The target was proteasome assembly chaperone 4 from Galerucinae, and the starting binder was a nanobody, with both chains numbered sequentially from their first residue.

Target: MTKTSGEQHIEYVPSKLLTNIFQLDVLERKITCQVIKMKDSVIIYVNENDTPEFNNLALAMKDRYSSEPISTVLVGDFNEDFSKNTTSKLCKKLNKVVFLSCNVSQDRLLMPLLEKQIYEKIKSSPDMF

Starting nanobody: QVQLVESGGGSVQAGGSLRLSCAASGQTSSILLFGWFRQAPGKEREGVAALLVIVGQTYYADSVKGRFTVSLDNAKNTVYLQMNSLKPEDTALYYCAAVRNLGGGGGYPGAYLYWGQGTQVTVSA

Co-folded model of the target and the binder:
């Protein structure tokens, strides 16, 4: 059990949300990536069937005490090693808090290739993230 | 700092309903996500539901889809978990969690994950 304390009024003010969409071909599978860009964070949705699914969510964020980001699976039965590792690498690459919802059938050959193509997209079109 | 205070746990028979509440206070304007987790005796803690605050998107574990609903009352900074059609396997200690963005607020890059104390839900056959 963990206790926390603190007290202040809450104000939620979403600024302009930018949604960027692109498609990748990975092992002849068509994968759609949707990116919601925010000031200090990014949400990345990865779907295969062009129908939005929201089956899982992982988080990565900077760690004060380590060069490696802290990552965790928040919801879903997504493969924990791939989910945490990919989200952590994206957090490090983008220097942002990253929420990743990857709704693609798990395949040990697919995930490294998908990760690589997302990295190449970050390099070629950094403004999308 | 963020403080999370849970309430609404209790005992109910299978098929019943409960509504959990989690009131957030403190520096809550930078909360990115509220989540609900649960831990049954002898099992690992698992994520049950989450809500990404800025976009309003919700997520549910397969075991609770269609039965549980997460929602947020922004005016009260209170997140809820409505649990319907409860089953004995839903018996667990339920925790509220929040992820707060630290950017712009004090020289600590990243985010913190805050936890409530937990509230017990017991579902009898």
């Amino acid at each position: 059990m963990t206790k926390t304390s603190g007290e202040q009024h809450i104000e939620y003010v979403p600024s302009k949300l930018l949604t960027n969409i692109f498609q990748l071909d990975v092992l002849e599978r068509k994968i759609t990536c949707q990116v919601i860009k925010m000031k200090d964070s990014v949400i990345i949705y990865v779907n295969e069937n062009d129908t939005p699914e929201f089956n899982n969510l992982a988080l990565a964020m900077k760690d004060r005490y380590s060069s490696e980001p802290i990552s965790t699976v928040l919801v879903g039965d997504f493969n924990e090693d791939f989910s945490k590792n990919t989200t952590s690498k994206l957090c490090k690459k983008l220097n942002k808090v990253v929420f990743l919802s990857c709704n693609v059938s798990q395949d040990r050959l697919l995930m490294p290739l998908l990760e690589k193509q997302i990295y190449e997209k970050i390099k070629s079109s950094p403004d999308m993230f | 700092q963020v403080q999370l205070v849970e309430s609404g746990g209790g005992s109910v028979q299978a098929g019943g309903s409960l509504r959990l509440s989690c009131a957030a206070s403190g520096q809550t304007s930078s909360i990115l996500l509220f989540g609900w987790f649960r831990q049954a005796p002898g099992k690992e803690r698992e994520g049950v539901a989450a809500l990404l605050v800025i976009v309003g998107q919700t997520y549910y574990a397969d075991s609770v889809k269609g039965r549980f609903t997460v929602s947020l009352d922004n005016a009260k900074n209170t997140v809820y978990l409505q649990m319907n059609s409860l089953k004995p396997e839903d018996t667990a200690l339920y925790y509220c969690a929040a992820v707060r963005n630290l950017g712009g607020g004090g020289g600590y890059p990243g985010a913190y994950l805050y936890w409530g104390q937990g509230t017990q839900v017991t579902v009898s056959a």

All the interfaces described here were generated by a model, and the effects on binding were predicted by scoring them; nothing was measured.

### Mutant 1: Q57→N and L113→I

The first mutant carried Q57→N in CDR2 and L113→I in CDR3. It came out far behind the starting design in the prediction, so neither replacement was kept. In the starting design, Q57 lay against the target's F54, and L113 only grazed the target's M61. With both changes in place, the model gave no reliable placement for either side chain. Asparagine keeps the amide of glutamine but is shorter, so lost reach toward F54 may have contributed. The pair was not separated.

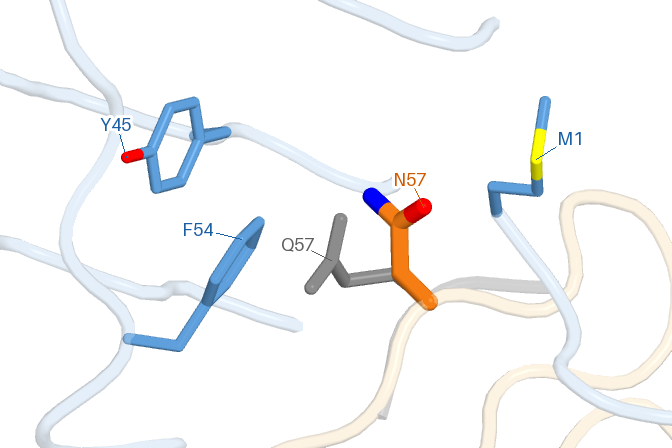
Q57→N near the target's M1, Y45 and F54, with the old side chain in gray, the new one in orange and the target's residues in blue. Dashes in these pictures mark polar contacts in a single prediction; only those that persist from model to model count as bonds in the text.

### Mutant 2: L52→K and P109→F

Here L52→K in CDR2 was combined with P109→F in CDR3. Predicted affinity was far lower, and the starting design remained the working design. L52 had been buried against three nonpolar target residues, I43, L57 and F99, whereas P109 made only slight contact with the target's K62. Neither new residue was placed with confidence. A charged lysine is poorly suited to such greasy surroundings, which probably counted against the mutant, although the share due to P109→F remained unknown.

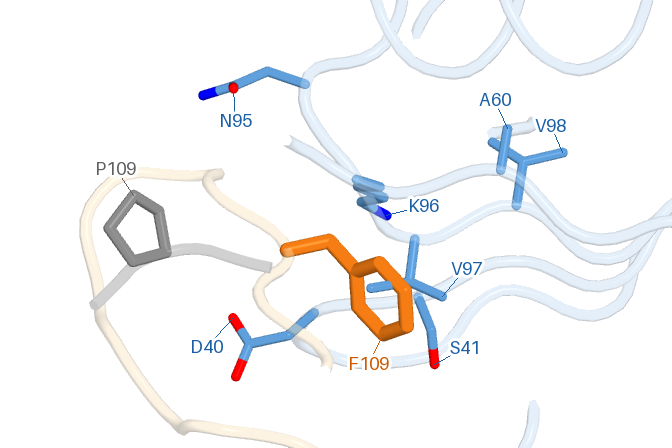
P109→F laid onto the earlier design's pose, near the target's D40, A60, N95, K96 and V97.

### Mutant 3: S29→N and Q57→Y

This mutant joined S29→N in CDR1 to Q57→Y in CDR2. It was predicted to weaken binding, plainly but less severely than the two before it, and it was set aside. Residue 29 had no lasting contact with the target in either version. Y57 touched more of the target than Q57 had, reaching Y45 and P52 as well as F54, but the whole binder shifted in the model. The bulk of tyrosine may have forced that shift, so the wider contact brought no predicted benefit.

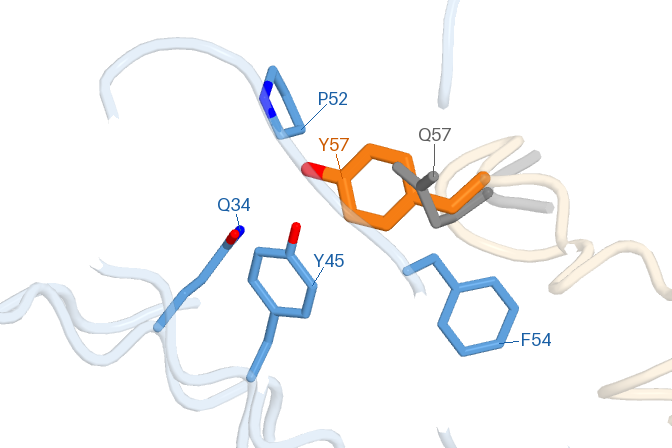
Q57→Y near the target's Q34, Y45, P52 and F54.

### Mutant 4: L33→E and L113→M

L33→E in CDR1 was paired with L113→M in CDR3. The prediction put this mutant far ahead, and both replacements were carried into the working design. E33 stayed against the same target residues that L33 had touched, L74 and F99. M113 now packed on the target's L74, where L113 had merely brushed M61. The pose also moved, adding a backbone-to-backbone hydrogen bond between the binder's Y60 and the target's F54, and a hydrogen bond from the binder's D62 to the target's N55.

Methionine is nonpolar, which plausibly suits L74. The contacts do not explain why an acid should do well beside a leucine and a phenylalanine, and the two effects were never separated.

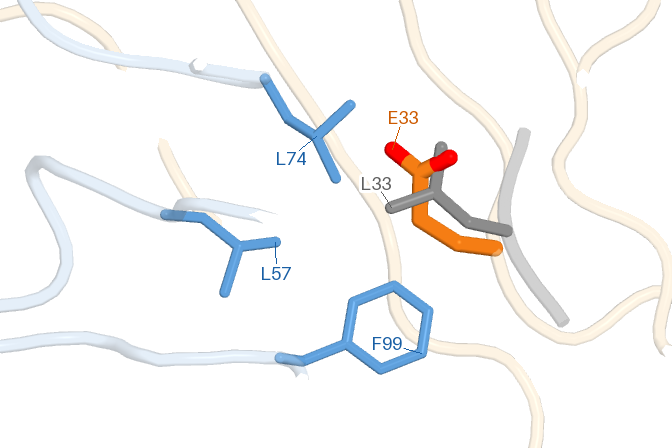
L33→E near the target's L57, L74 and F99.

### Mutant 5: L52→K and Y59→E

Two CDR2 residues were changed together, L52→K and Y59→E. Predicted affinity dropped far below that of the working design, which was left unaltered. L52 still packed on the target's I43, L57 and F99, while Y59 sat among F54, N56, L57, V75 and S101. Neither replacement received a dependable position. Both put a charge where the surroundings were largely nonpolar, a likely reason for the loss, though the mutant could not show which charge did more harm.

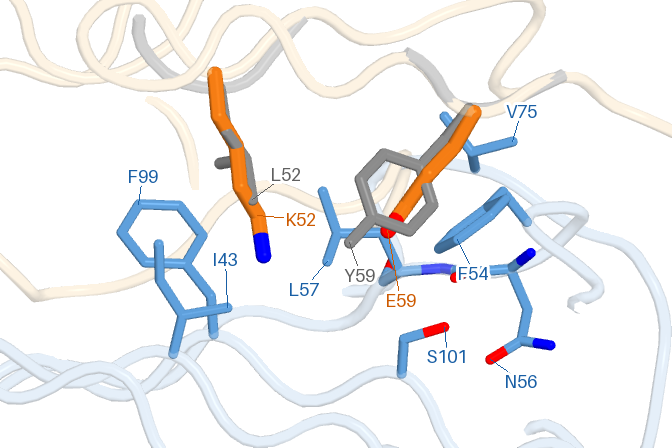
Y59→E and L52→K laid onto the earlier design's pose, near the target's I43, F54, L57, V75 and F99.

### Mutant 6: N101→L

A single replacement, N101→L, was made in CDR3. It was predicted to weaken binding severely and was not retained. N101 had only light contact with the target's D40, yet the model could not place L101 confidently. Leucine is of similar size to asparagine but cannot form hydrogen bonds through its side chain, so a polar residue may be better suited to a position beside an aspartate. The faint original contact does not by itself account for so large a drop.

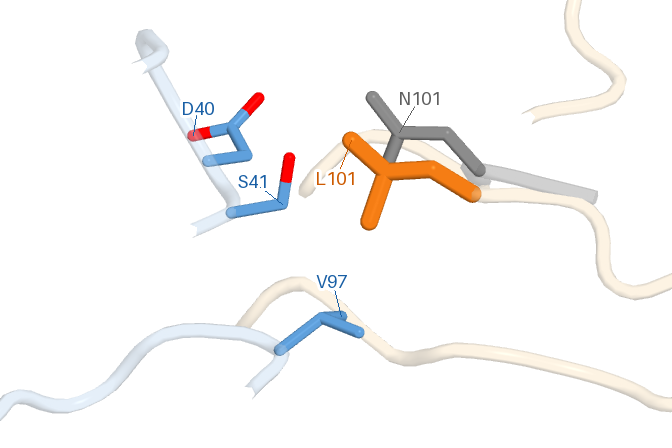
N101→L laid onto the earlier design's pose, near the target's D40, S41 and V97.

### Mutant 7: Q57→F

Position 57 was then changed alone, with phenylalanine in place of glutamine. This mutant fell far behind in the prediction, and Q57 was retained. Q57 had packed on the target's F54, and an aromatic ring might have been expected to suit that neighbor, but no trustworthy placement of F57 emerged. As no other replacement was present, the predicted loss belonged to this one. Phenylalanine is bulkier than glutamine and lacks its polar amide; either difference could be responsible.

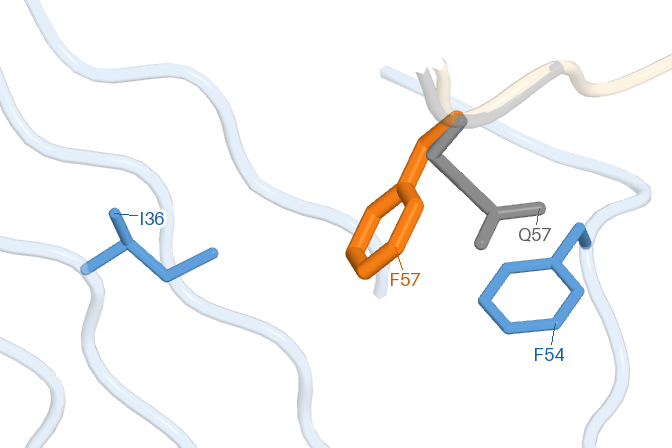
Q57→F laid onto the earlier design's pose, near the target's I36 and F54.

### Mutant 8: Y59→W

Y59→W, again in CDR2, was tested by itself. Predicted affinity was far lower, and the tyrosine stayed. Y59 was surrounded by the target's F54, N56, L57, V75 and S101, a mostly nonpolar group. Tryptophan is also aromatic, but the model did not settle on a confident position for it. Its larger ring system may simply have been too big for the space, which would mean that aromatic character alone was not enough here.

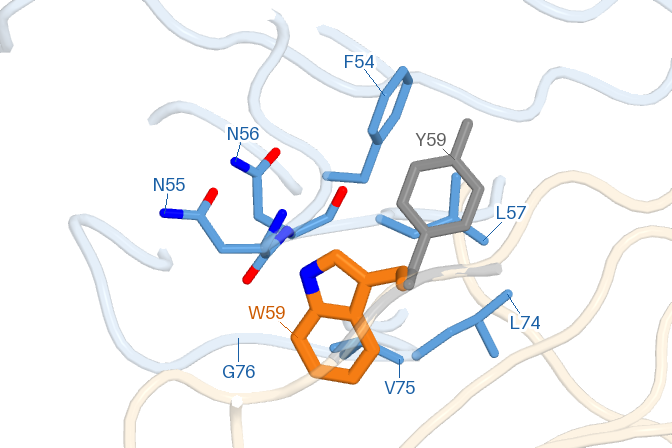
Y59→W laid onto the earlier design's pose, near the target's F54, N56, L57, L74 and V75.

### Mutant 9: Y59→F

The same residue was next changed to phenylalanine, again without a companion. This mutant came out plainly ahead in the prediction, and F59 entered the working design. The new ring packed on the target's Y45, F54, L57 and V75; contacts with N56 and S101 were no longer listed. Y59→F removes only a hydroxyl group, for which the preceding pose showed no hydrogen bond to the target. A less polar ring of nearly the same size probably suited this largely nonpolar site better.

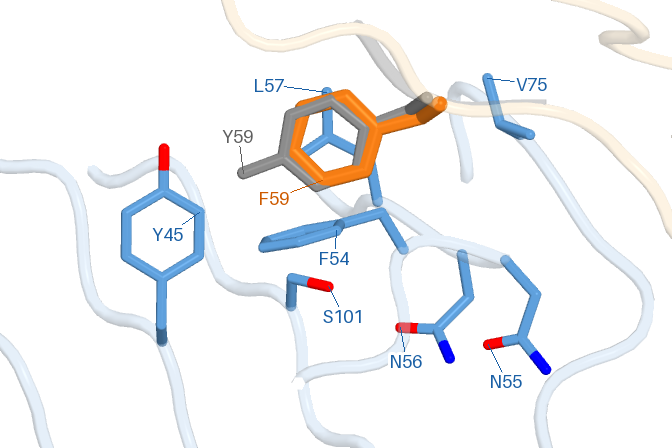
Y59→F near the target's Y45, F54, N56, L57 and V75.

### Mutant 10: G110→I and Y112→E

Two replacements were made near the end of CDR3, G110→I and Y112→E. Together they were predicted to strengthen binding clearly, and both were carried forward. G110 had barely met the target's V97, and Y112 had only skimmed M61. I110 instead packed on the target's D63 and R64, while E112 formed a salt bridge with R64. Elsewhere, the binder's L32 gained contact with V97, D62 with N55, and N101 a hydrogen bond to D40, whereas A111 lost its contact with V97.

The attraction between glutamate and arginine offers a reasonable explanation, but the gain belonged to the pair.

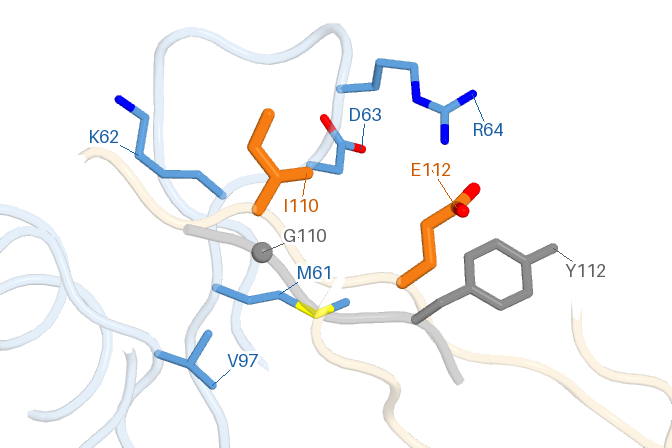
G110→I and Y112→E near the target's M61, K62, D63, R64 and V97.

### Mutant 11: I110→T

The newly introduced isoleucine was replaced in turn, I110→T. The prediction barely moved: this mutant was about level with the working design, which kept I110. T110 gave up packing on the target's D63 and R64 but made a hydrogen bond to the backbone of K62. The binder's A111 regained contact with V97, while contacts from L32 to V97 and Y108 to N95 disappeared, as did the hydrogen bond between N101 and D40. These gains and losses may roughly have cancelled, leaving either side chain tolerable.

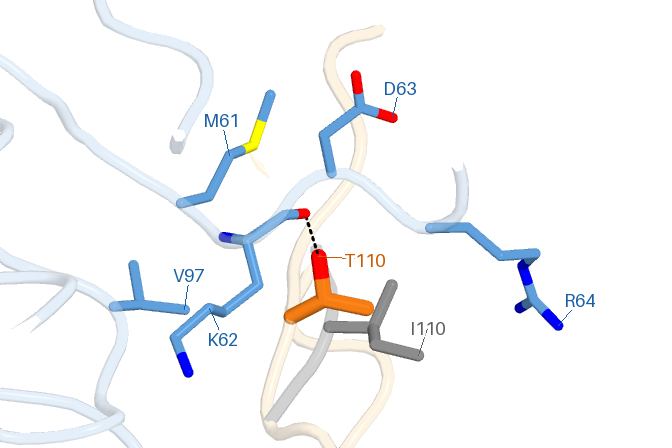
I110→T near the target's M61, K62, D63, R64 and V97.

### Mutant 12: Q57→G and F59→Y

In CDR2, Q57→G was combined with F59→Y, which restored the earlier tyrosine. Predicted affinity was far lower, and the working design stood. Y59 formed a hydrogen bond to the target's Y45 and kept its packing on Y45, F54, L57 and V75, though not on S101. G57 had no lasting contact, so the packing of Q57 on F54 was gone. The binder also lost a backbone-to-backbone hydrogen bond from G47 to G76, and the packing of D62 on N55 and M113 on L74.

Glycine has no side chain with which to replace glutamine's contact, a probable part of the loss.

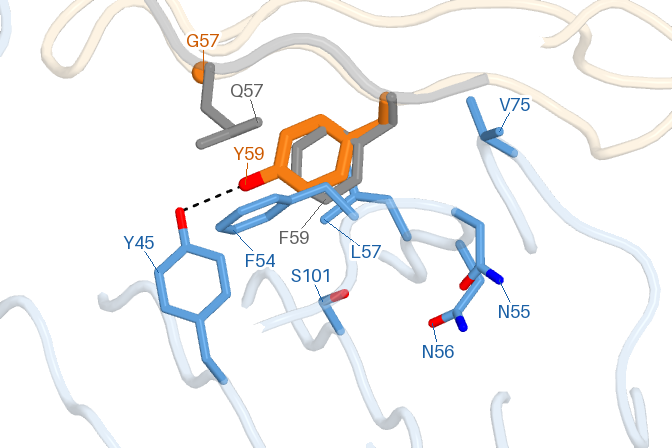
F59→Y and Q57→G near the target's Y45, F54, N56, L57 and V75.

### Mutant 13: Q57→L and P109→I

This mutant carried Q57→L in CDR2 and P109→I in CDR3. It trailed the working design by a wide margin in the prediction, and neither replacement was adopted. Q57 packed on the target's F54, and P109 now lay against D40 and K96. Both contacts became uncertain in the model. Leucine is close to glutamine in size but has no amide, so the loss of polarity may have mattered at 57; the contribution of P109→I could not be judged separately.

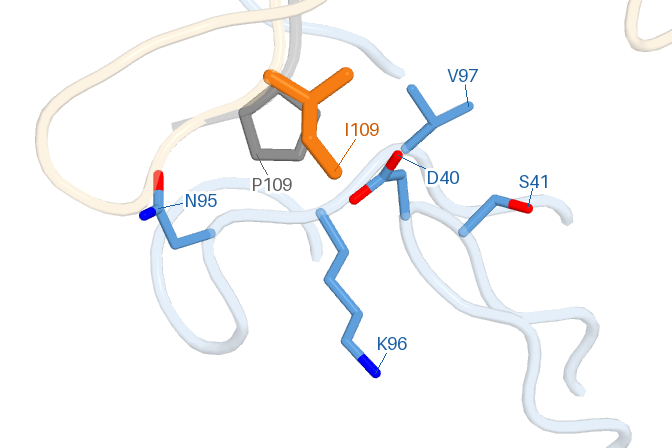
P109→I near the target's D40, S41, N95, K96 and V97.

### Mutant 14: L32→F and F59→T

L32→F in CDR1 accompanied F59→T in CDR2. The combination was predicted to weaken binding greatly, and the working design was unchanged. L32 had packed on the target's V97 and F99, and F59 on Y45, F54, L57, V75 and S101. Neither new side chain was confidently positioned. Threonine is small and has no aromatic ring, so it could not fill the place of F59 in the same way. Whether the larger ring at position 32 also did harm remained open.

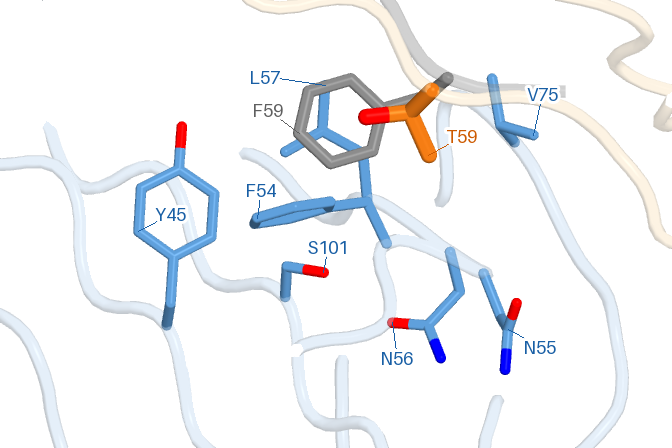
F59→T near the target's Y45, F54, L57, V75 and S101.

### Mutant 15: L52→Y and E112→V

L52→Y in CDR2 was joined to E112→V in CDR3. Predicted affinity was again far lower, and both original residues stayed. L52 had packed on the target's I43, L57 and F99, while E112 held its salt bridge with R64. No secure placement was found for Y52 or V112. Valine carries no charge and so cannot form that salt bridge, one likely source of the loss. Tyrosine's greater bulk and polarity may have added to it, but the pair left this unresolved.

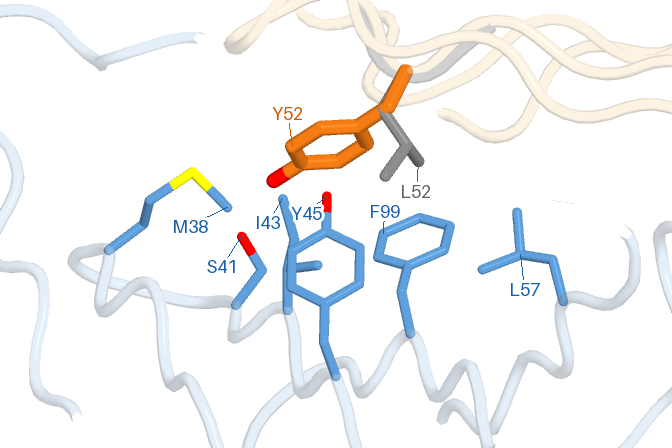
L52→Y laid onto the earlier design's pose, near the target's M38, I43, Y45, L57 and F99.

### Mutant 16: I54→G and F59→Y

I54→G was made together with F59→Y, both in CDR2. This mutant came out behind in the prediction, by a plain margin rather than a vast one, and was not adopted. I54 had packed on the target's M38; G54 came only marginally close to I10, E11 and Y12. Y59 again formed a hydrogen bond to the target's Y45 while keeping most of the packing of F59. The backbone hydrogen bond from the binder's G47 to the target's G76 was lost, as was the packing of V55 on I36. Removing a nonpolar side chain beside M38 was probably unfavorable.

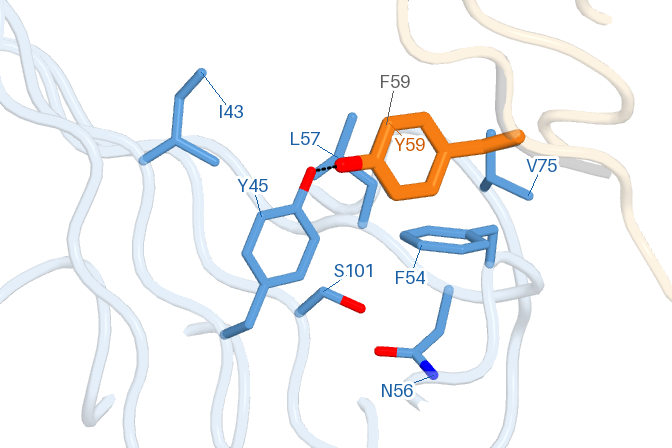
F59→Y near the target's I43, Y45, F54, L57 and V75.

### The final design

The best design overall was mutant 10, which carried E33, F59, I110, E112 and M113. Its predicted affinity was far higher than that of the starting nanobody, and its modelled interface was confident.

Final nanobody: QVQLVESGGGSVQAGGSLRLSCAASGQTSSILEFGWFRQAPGKEREGVAALLVIVGQTFYADSVKGRFTVSLDNAKNTVYLQMNSLKPEDTALYYCAAVRNLGGGGGYPIAEMYWGQGTQVTVSA

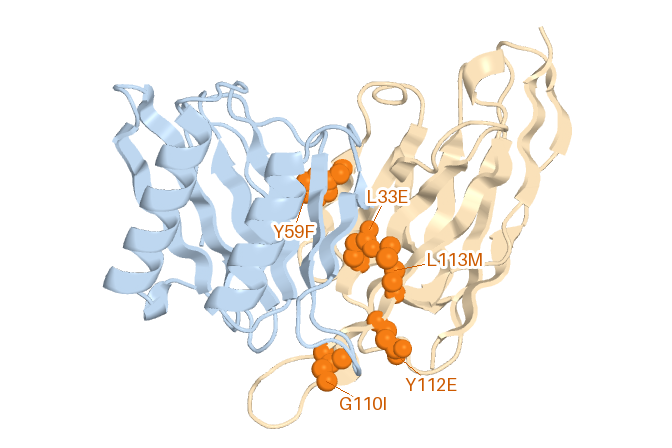
The whole final complex, with the target in pale blue, the binder in pale orange and the side chains that differ from the start as orange spheres.

### What this target favors in a binder

The predictions favored a nonpolar core built from CDR1 and CDR2. Position 59 carried the clearest lesson: phenylalanine beat tyrosine when tested alone, tryptophan failed alone, and glutamate and threonine failed in pairs. An aromatic ring of moderate size, without charge, suited the target's Y45, F54, L57 and V75. A hydrogen bond from tyrosine to Y45 did not rescue either pair that contained it.

Leucine was favored at position 52, against the target's I43, L57 and F99; lysine and tyrosine there always accompanied losses, though never alone. Glutamine was best kept at 57. Phenylalanine failed there alone, and asparagine, tyrosine, glycine and leucine did so in pairs, which suggests that both the length and the polarity of glutamine matter. A nonpolar residue at 54 also appeared preferable to glycine, again from a pair.

In CDR3, the predictions favored glutamate at 112, facing the target's R64, and a polar asparagine at 101, near D40. Position 110 accepted isoleucine or threonine about equally. Glutamate at 33 and methionine at 113 arrived together with a large predicted gain, so their separate value is unknown. The changes most worth avoiding were charges within the nonpolar core, oversized rings at 59, and the loss of side chains that already fit.